The target is a bacterial Hpt domain-containing protein.

Target sequence: MSLESCYAAMGGDLEGVRGRLLTDERIRKFAAIFLEDKSFENLGASLEEGNLAEAFRAAHTMKGISRDLGFTPLFEASSALSDALRLDDAGVPADMSAVPELLRVTEEAYQRTVAAVSAL

Starting binder sequence: SESIDDLIDRAFEAHRRIIRRRAAGDDDDDDEEEEEDIEELLRLLRELARRAAEEGDRSVAFIVFFLLKTLAYRLGPRAQ

This is the structural model for those sequences.
């Protein structure tokens, strides 16, 4: 699968990532890091355990990776989830009631992105 | 001298070994190998950062930050 088809399938910003990494070879190589990243699995596990600080770290990491690689739907979903999970000084998340739906949207974006990148 | 692309490839492979080791969940037998891989990666990233600054290469700087970001996540509480 071409990079064009891959980024179209996930709804991403290929021209943005080309501006950052310059070569398609680098983009393919760094997309492979995403496939080996466990931040989404860690996010789910952390939420099940009630470890909200780790859940925030995982969502924030997914946001950064997806922004850098031009994975736009995953970036937008994980950014919103990260904001909802951000803890105040007392360890209280900004909007815990939004988290179940934001997690669902993030999972859909994640699976769409993984499917596209895996086909490279 | 070693090219920028060669340094990037070595940094990528060291990063990949760290990620794969952590994904496998092995704790005890791999700690020394992980520390060696982390030390190699940080050395390579420091060299890449220096050359990126000298040459004004924003793409190489971006790569350094990306690999640092993903490494820092993996090092989490165990890195403290």
């Amino acid at each position: 699968m071409s990079l064009e088809s891959c980024y179209a399938a996930m709804g991403g910003d290929l021209e943005g990532v080309r501006g950052r990494l310059l070569t398609d070879e680098r983009i393919r190589k760094f997309a492979a890091i995403f496939l080996e990243d466990k931040s989404f699995e860690n996010l789910g596990a952390s939420l099940e355990e009630g470890n909200l600080a780790e859940a925030f770290r995982a969502a924030h990491t997914m946001k950064g990776i997806s922004r850098d690689l031009g994975f736009t739907p995953l970036f937008e979903a994980s950014s919103a989830l990260s904001d909802a999970l951000r803890l105040d000084d007392a360890g209280v998340p900004a909007d815990m009631s939004a988290v179940p739906e934001l997690l669902r949207v993030t999972e859909e974006a994640y699976q769409r992105t993984v499917a596209a990148v895996s086909a490279l | 001298s070693e090219s920028i692309d060669d340094l990037i490839d070595r940094a990528f492979e060291a990063h990949r070994r760290i990620i794969r080791r952590r994904a496998a969940g092995d704790d005890d037998d791999d700690d020394e190998e992980e520390e060696e891989d982390i030390e190699e990666l940080l050395r390579l990233l420091r060299e890449l950062a220096r050359r990126a600054a000298e040459e004004g290469d924003r793409s190489v700087a971006f790569i350094v930050f990306f690999l640092l970001k993903t490494l820092a996540y993996r090092l989490g509480p165990r890195a403290q």

All structures and effects on binding are computed estimates that have not been tested experimentally.

## Mutant 1: A23S

With A23S, binding is expected to increase relative to the starting design. In binder helix 1, Ala23 grazes target Lys38, while serine also brushes target Glu36. Binder Arg74 stops packing against target Asp37. A hydroxyl may suit these charged surroundings, but such faint contacts do not establish a cause. This mutant becomes the template, on which subsequent substitutions are made.

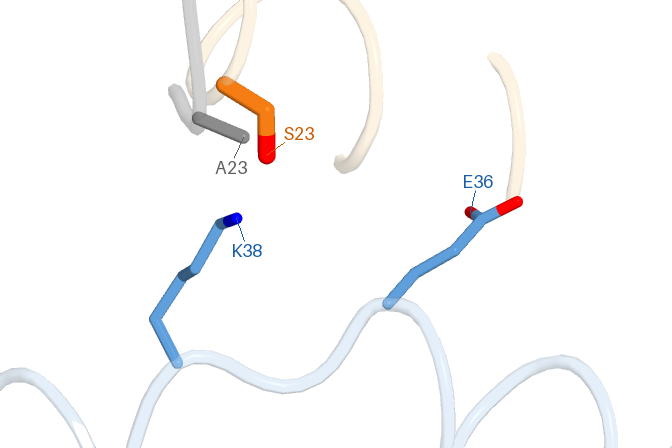
A23S beside target Glu36 and Lys38, with the old side chain gray, the new one orange and target residues blue. The close-ups each come from a single predicted structure, whose polar contacts are dashed; the text follows the consensus of the predictions, so the two can differ.

## Mutant 2: I8V+F62M+R74E

When I8V+F62M+R74E is introduced, the predicted complex is much weaker. In helix 1, valine loses the contact of Ile8 with target Phe30. In helix 3, Phe62 lies against target Arg20, Leu21 and Asp68, whereas methionine retains only Arg20. Glu74 lacks the hydrogen bond from Arg74 to the backbone of target Glu36, and binder Pro77 leaves target Arg57. These losses cannot be weighed separately.

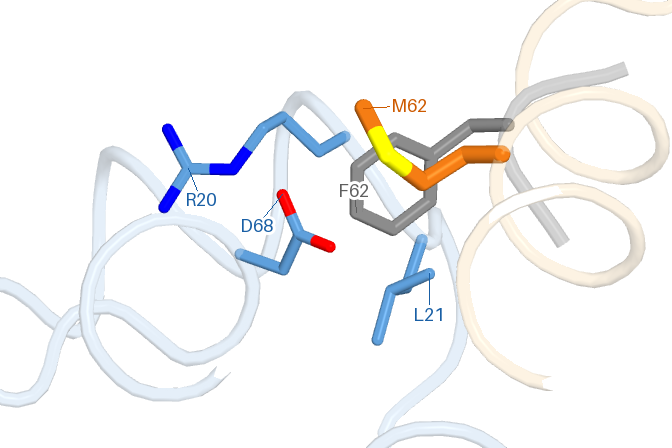
F62M with target Arg20, Leu21 and Asp68.

## Mutant 3: D5E

For D5E, modeled binding improves on the template. Both acids form a salt bridge from helix 1 to target Arg26, and the longer glutamate may reach it more comfortably. The gain comes although binder Ser59 loses a hydrogen bond to the backbone of target Arg20. D5E is carried forward.

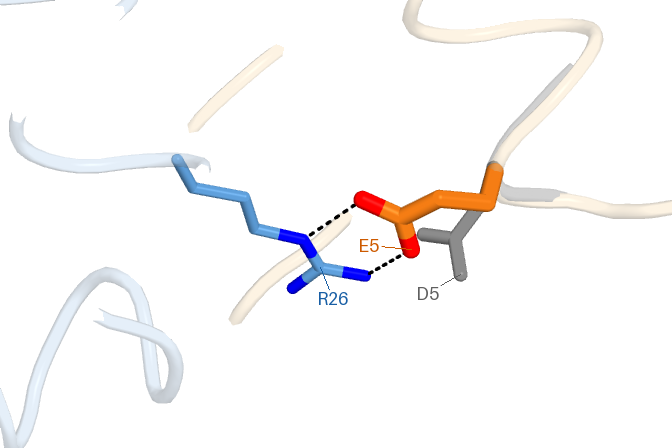
D5E with target Arg26.

## Mutant 4: D9S+R78D

Per the model, D9S+R78D probably leaves affinity about the same. The salt bridge from Asp9 in helix 1 to target Lys29 becomes a hydrogen bond, suggesting that a neutral polar partner can suffice. Binder loop residue 78 has no persistent target contact in either form. The template is kept.

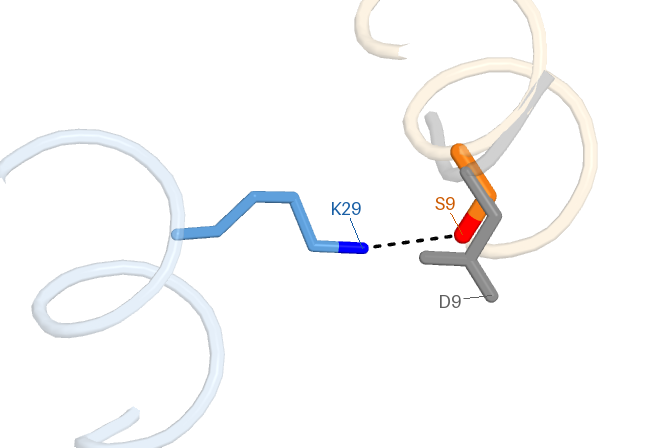
D9S with target Lys29.

## Mutant 5: Y73M

Once Y73M is made, binding is expected to decrease. Tyr73 in helix 3 rests against target Ser39, Arg57, Ala58 and Thr61, and hydrogen-bonds to Asn42 and, through backbone, to Arg57. Methionine keeps only the packing with Ser39 and Thr61. Binder Pro77 also leaves target Arg57, while Ile19 gains contact with target Glu36. A flexible nonpolar chain may fit this largely polar site poorly.

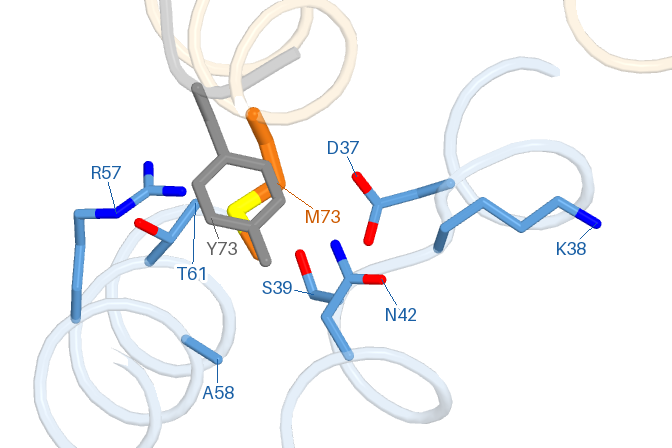
Y73M with target residues including Ser39, Asn42, Arg57, Ala58 and Thr61.

## Mutant 6: A72M

With A72M, the modeled complex is about as tight as the template's. Alanine and methionine at this helix 3 position both only skim target Arg57, so the added bulk apparently finds nothing to fill. It is not retained.

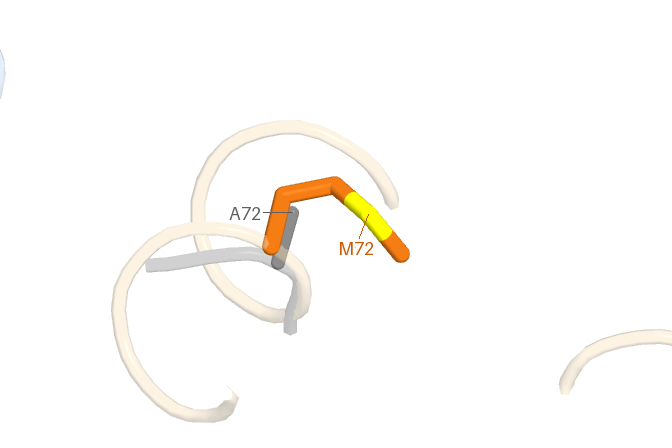
A72M, with no target residue near enough to be drawn.

## Mutant 7: I19L

For I19L, predicted binding is essentially unchanged. Leucine in helix 1 packs against target Glu36, which isoleucine scarcely reaches, but more nonpolar contact with an acidic residue seems to offer little. The template keeps Ile19.

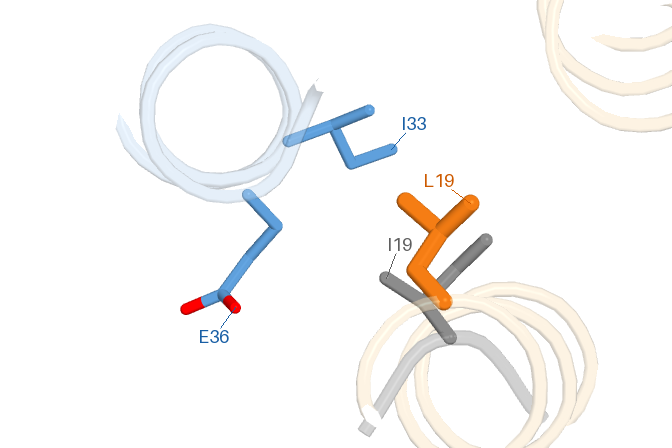
I19L with target Ile33 and Glu36.

## Mutant 8: I8W+F62R+G76Y

According to the model, I8W+F62R+G76Y probably lowers affinity sharply. No reliable binding mode emerges, so the new contacts are unknown. In the template, Ile8 meets target Phe30, Phe62 meets target Arg20, Leu21 and Asp68, and loop residue Gly76 skirts target Arg57. Crowding by the new rings or repulsion between Arg62 and target Arg20 could contribute.

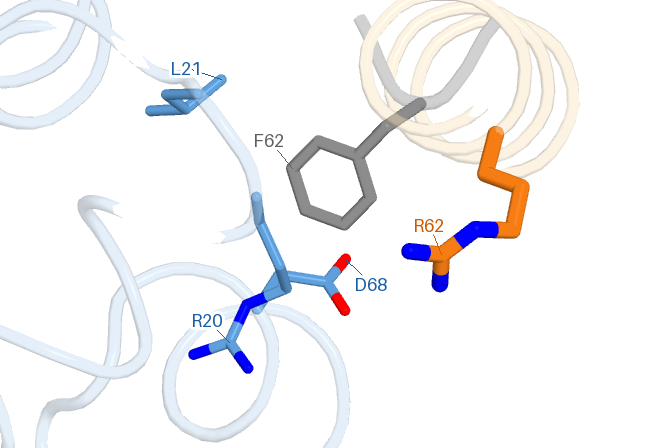
F62R laid onto the template's pose, with target Arg20, Leu21 and Asp68.

## Mutant 9: V60I+F62W

With V60I+F62W, binding is expected to fall below the template's. Residue 60 in helix 3 stays marginal to target Arg26. Trp62 keeps target Arg20 and Asp68 but loses Leu21, against which binder Ser59 now packs. Phenylalanine may fit this site best, although every replacement so far has been accompanied by other substitutions.

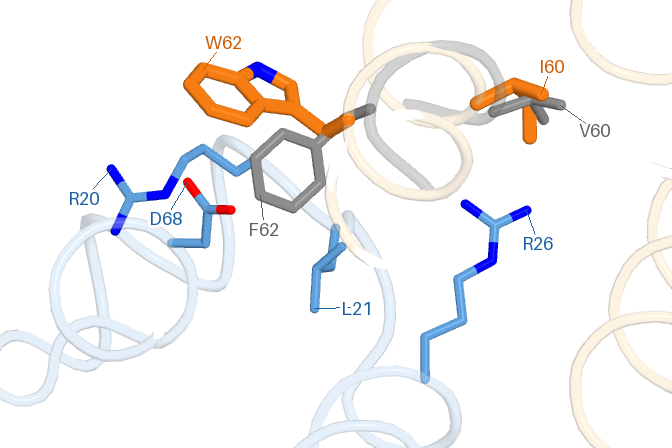
V60I+F62W with target Arg20, Leu21, Arg26 and Asp68.

## Mutant 10: R20Y

When R20Y is introduced, the predicted complex is weaker. Binder Arg20 in helix 1 forms a salt bridge with target Glu36, which tyrosine merely leans against. Binder Ser59 gains hydrogen bonds to the backbone of target Arg20 and Leu21, but these apparently cannot offset the lost charge pair.

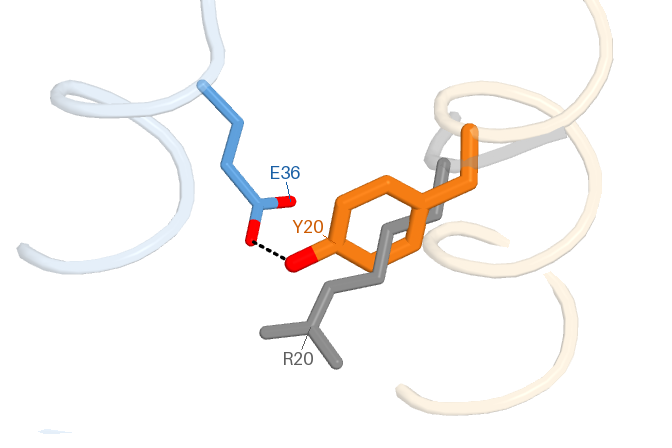
Binder R20Y with target Glu36.

## Mutant 11: F66V

For F66V, modeled binding deteriorates greatly. Phe66 in helix 3 sits among target Phe30, Ile33, Ile65, Asp68 and Leu69. Valine reaches only Phe30 and Asp68, and binder Ile8 also loses target Phe30. The small branched side chain probably leaves this mostly hydrophobic pocket underfilled.

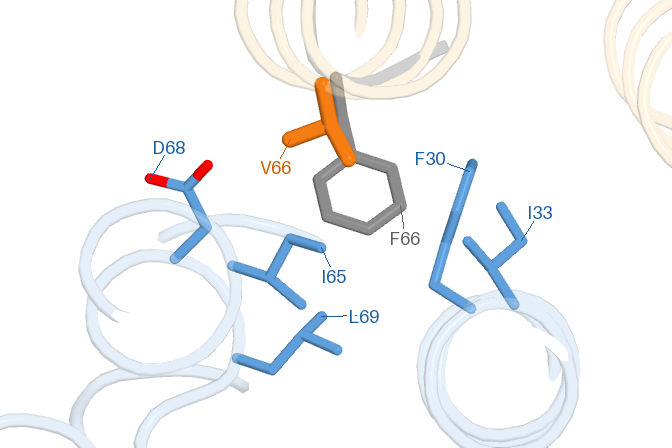
F66V with target Phe30, Ile33, Ile65, Asp68 and Leu69.

## Mutant 12: H15V

Per the model, H15V probably causes a large drop in affinity. His15 in helix 1 packs against target Ile33, which valine hardly reaches. Binder Thr70 loses target Ile65, while Ile19 gains target Glu36. A ring may fit here better than a short branched chain, though these modest changes do not fully explain so large a drop.

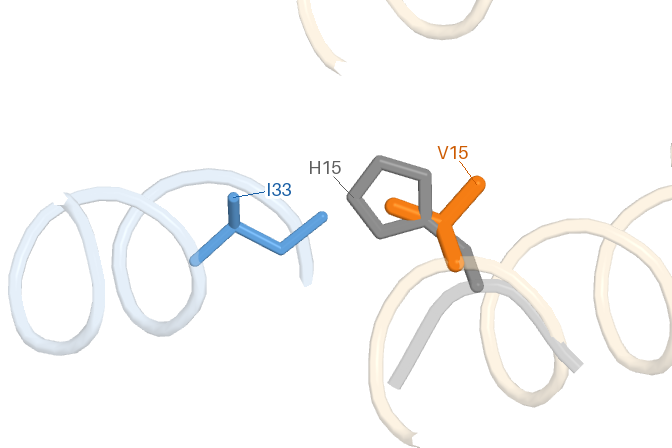
H15V with target Ile33.

## Mutant 13: Y73S

Once Y73S is made, binding is expected to stay about level with the template, which is kept. Of the many target contacts of Tyr73, serine preserves only Thr61. Binder Arg74 gains target Lys38, and Ile8 loses target Phe30. The ring thus appears dispensable, and lost contacts alone cannot explain the Y73M result. A hydroxyl may simply suit this site better than methionine does.

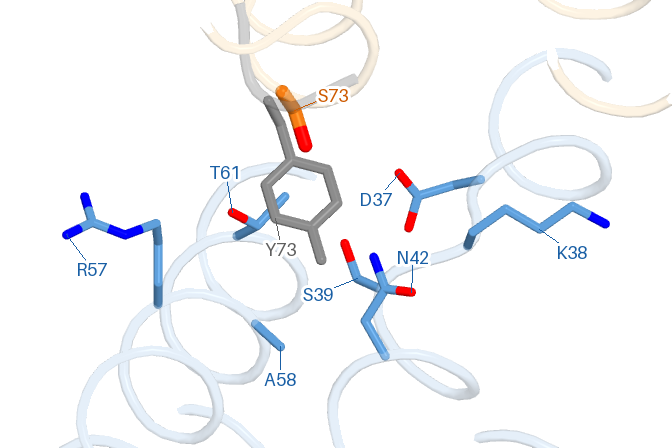
Y73S with target residues including Ser39, Asn42, Arg57, Ala58 and Thr61.

## Mutant 14: T70W

With T70W, the modeled complex is weaker. Thr70 in helix 3 touches target Ile33 and Ile65. Tryptophan adds Phe34 and Asp37, hydrogen-bonding to the latter, while binder Ile19 gains target Glu36 and Arg74 pairs with target Asp37. However, binder Phe66 loses target Ile33 and Ile65, and Ile8 loses target Phe30. The indole seems to gain its contacts at the expense of neighboring hydrophobic packing.

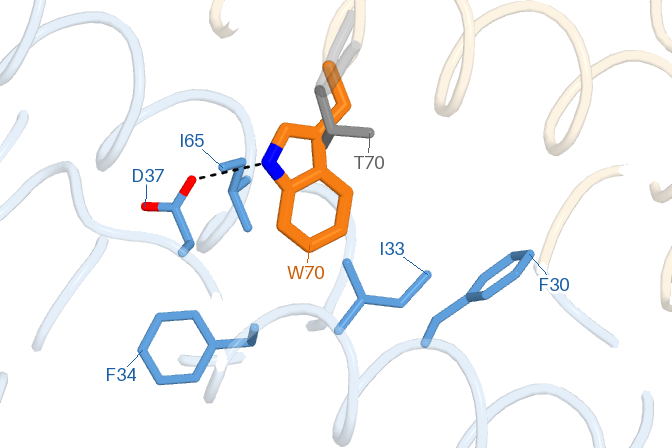
T70W with target Phe30, Ile33, Phe34, Asp37 and Ile65.

## Mutant 15: F12V+G76N

For F12V+G76N, predicted binding improves. In helix 1, Phe12 contacts target Lys29 and Ile33, whereas valine contacts Phe30 and Ile33, perhaps nestling better into the hydrophobic patch. Loop residue 76 remains peripheral to target Arg57. Binder Ile19 gains target Glu36 and Ser59 bonds to the backbone of target Arg20, while His15 and Pro77 lose their packing on target Ile33 and Arg57, respectively. Neither substitution can be credited alone, and both enter the template.

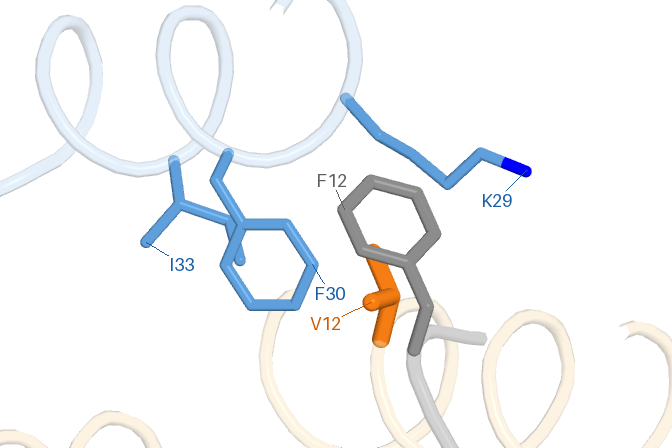
F12V with target Lys29, Phe30 and Ile33.

## Mutant 16: E5R+F66Y

The model suggests that E5R+F66Y severely lowers affinity. It yields no dependable bound structure. Arg5 would replace the salt bridge to target Arg26 with like charges, and Tyr66 would bring a hydroxyl into the pocket lined by target Phe30, Ile65 and Leu69. Either or both could be responsible.

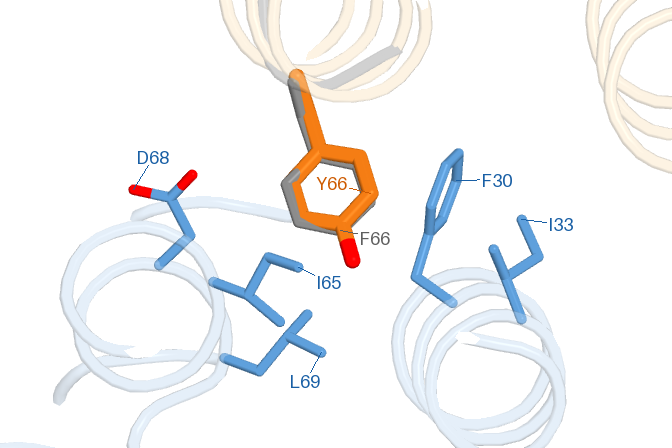
F66Y with target Phe30, Ile33, Ile65, Asp68 and Leu69.

## Mutant 17: H15Y+R74S+N76Q

With H15Y+R74S+N76Q, binding is expected to increase. Tyr15 restores packing against target Ile33, which His15 now only grazes. Ser74 gives up the contact of Arg74 with target Lys38. Gln76, longer than asparagine, packs against and hydrogen-bonds to target Arg57, and binder Ala79 gains target Ala53. The larger ring and longer amide are both plausible contributors, though neither is isolated. All three substitutions are carried forward.

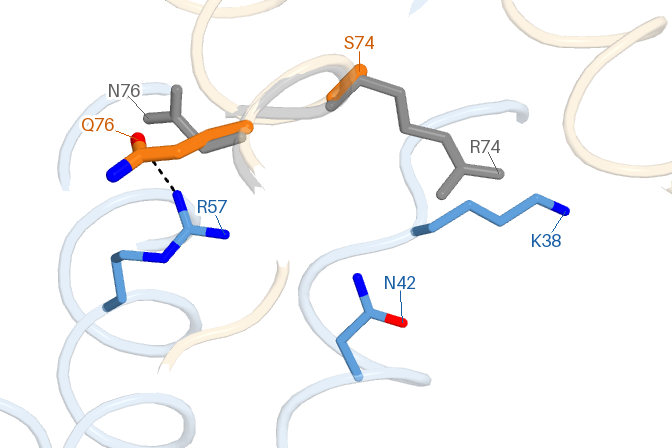
R74S and N76Q with target Lys38, Asn42 and Arg57.

## Mutant 18: S59A

When S59A is introduced, the predicted complex is about equally tight. Ser59 in helix 3 touches target Leu22 and hydrogen-bonds to target Arg26 and the backbone of Arg20 and Leu21. Alanine instead packs against both leucines, which may compensate. Binder Ala79 also loses target Asn51, Ala53 and Glu54 without evident cost. Ser59 is kept.

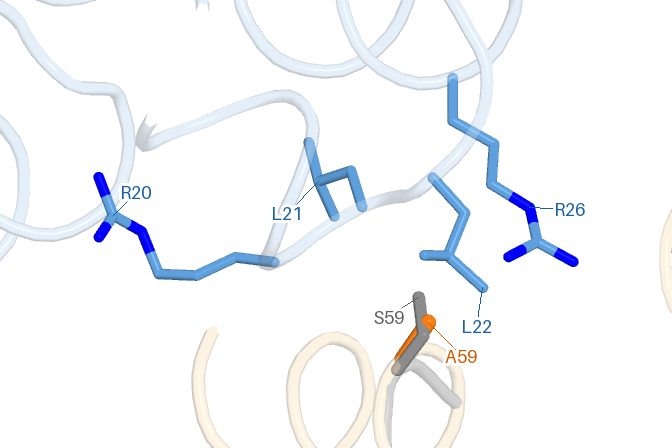
S59A with target Arg20, Leu21, Leu22 and Arg26.

## Mutant 19: T70N

For T70N, modeled binding holds roughly steady. Asparagine contacts target Ile65 as threonine does, and binder Ile8 gains target Arg26. Position 70 appears to accept a compact polar residue more readily than tryptophan. The template is unchanged.

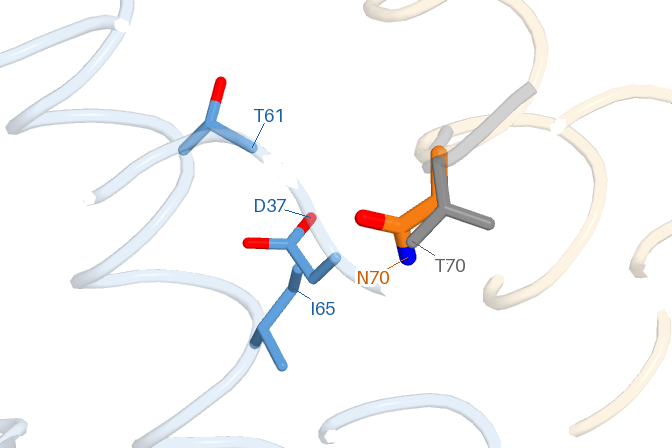
T70N with target Asp37, Thr61 and Ile65.

## Final design and target preferences

The best design is mutant 17, carrying D5E+F12V+H15Y+A23S+R74S+N76Q, in which position 76 began as glycine. It is predicted to bind far better than the starting design, with a confidently modeled interface.

Final binder sequence: SESIEDLIDRAVEAYRRIIRRRSAGDDDDDDEEEEEDIEELLRLLRELARRAAEEGDRSVAFIVFFLLKTLAYSLQPRAQ

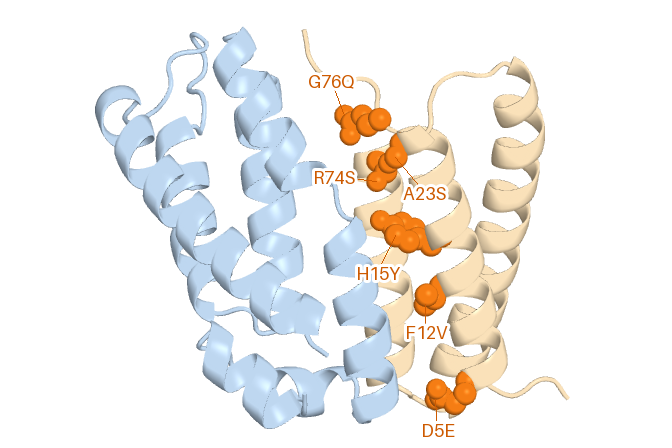
The final complex, with the target pale blue, the binder pale orange and side chains that differ from the start as orange spheres.

The predictions favor a hydrophobic center contributed by binder helices 1 and 3. Phe66 occupies the pocket formed by target Phe30, Ile65 and Leu69, while Ile8, Val12, Ile63 and Leu67 surround target Phe30. Phenylalanine at 62 covers target Arg20, Leu21 and Asp68, and a ring at 15 suits target Ile33. The evidence for Ile8, Val12, Phe62 and Tyr15 comes from combined substitutions, and positions 63 and 67 were not varied.

Around this center, the models favor complementary polar groups: glutamate at 5 for target Arg26, arginine at 20 for target Glu36, aspartate or serine at 9 for target Lys29 and, more tentatively, glutamine at 76 for target Arg57. Serine is preferred to alanine at 23. Position 70 suits a compact side chain, position 73 accepts tyrosine or serine, and positions 19, 59 and 72 tolerate the alternatives tried.

The predictions argue against valine at 15 or 66, tryptophan at 70, methionine at 73 and tyrosine in place of binder Arg20. With less certainty, they also discourage replacing Phe62, adding a hydroxyl to Phe66 or placing a positive charge at 5.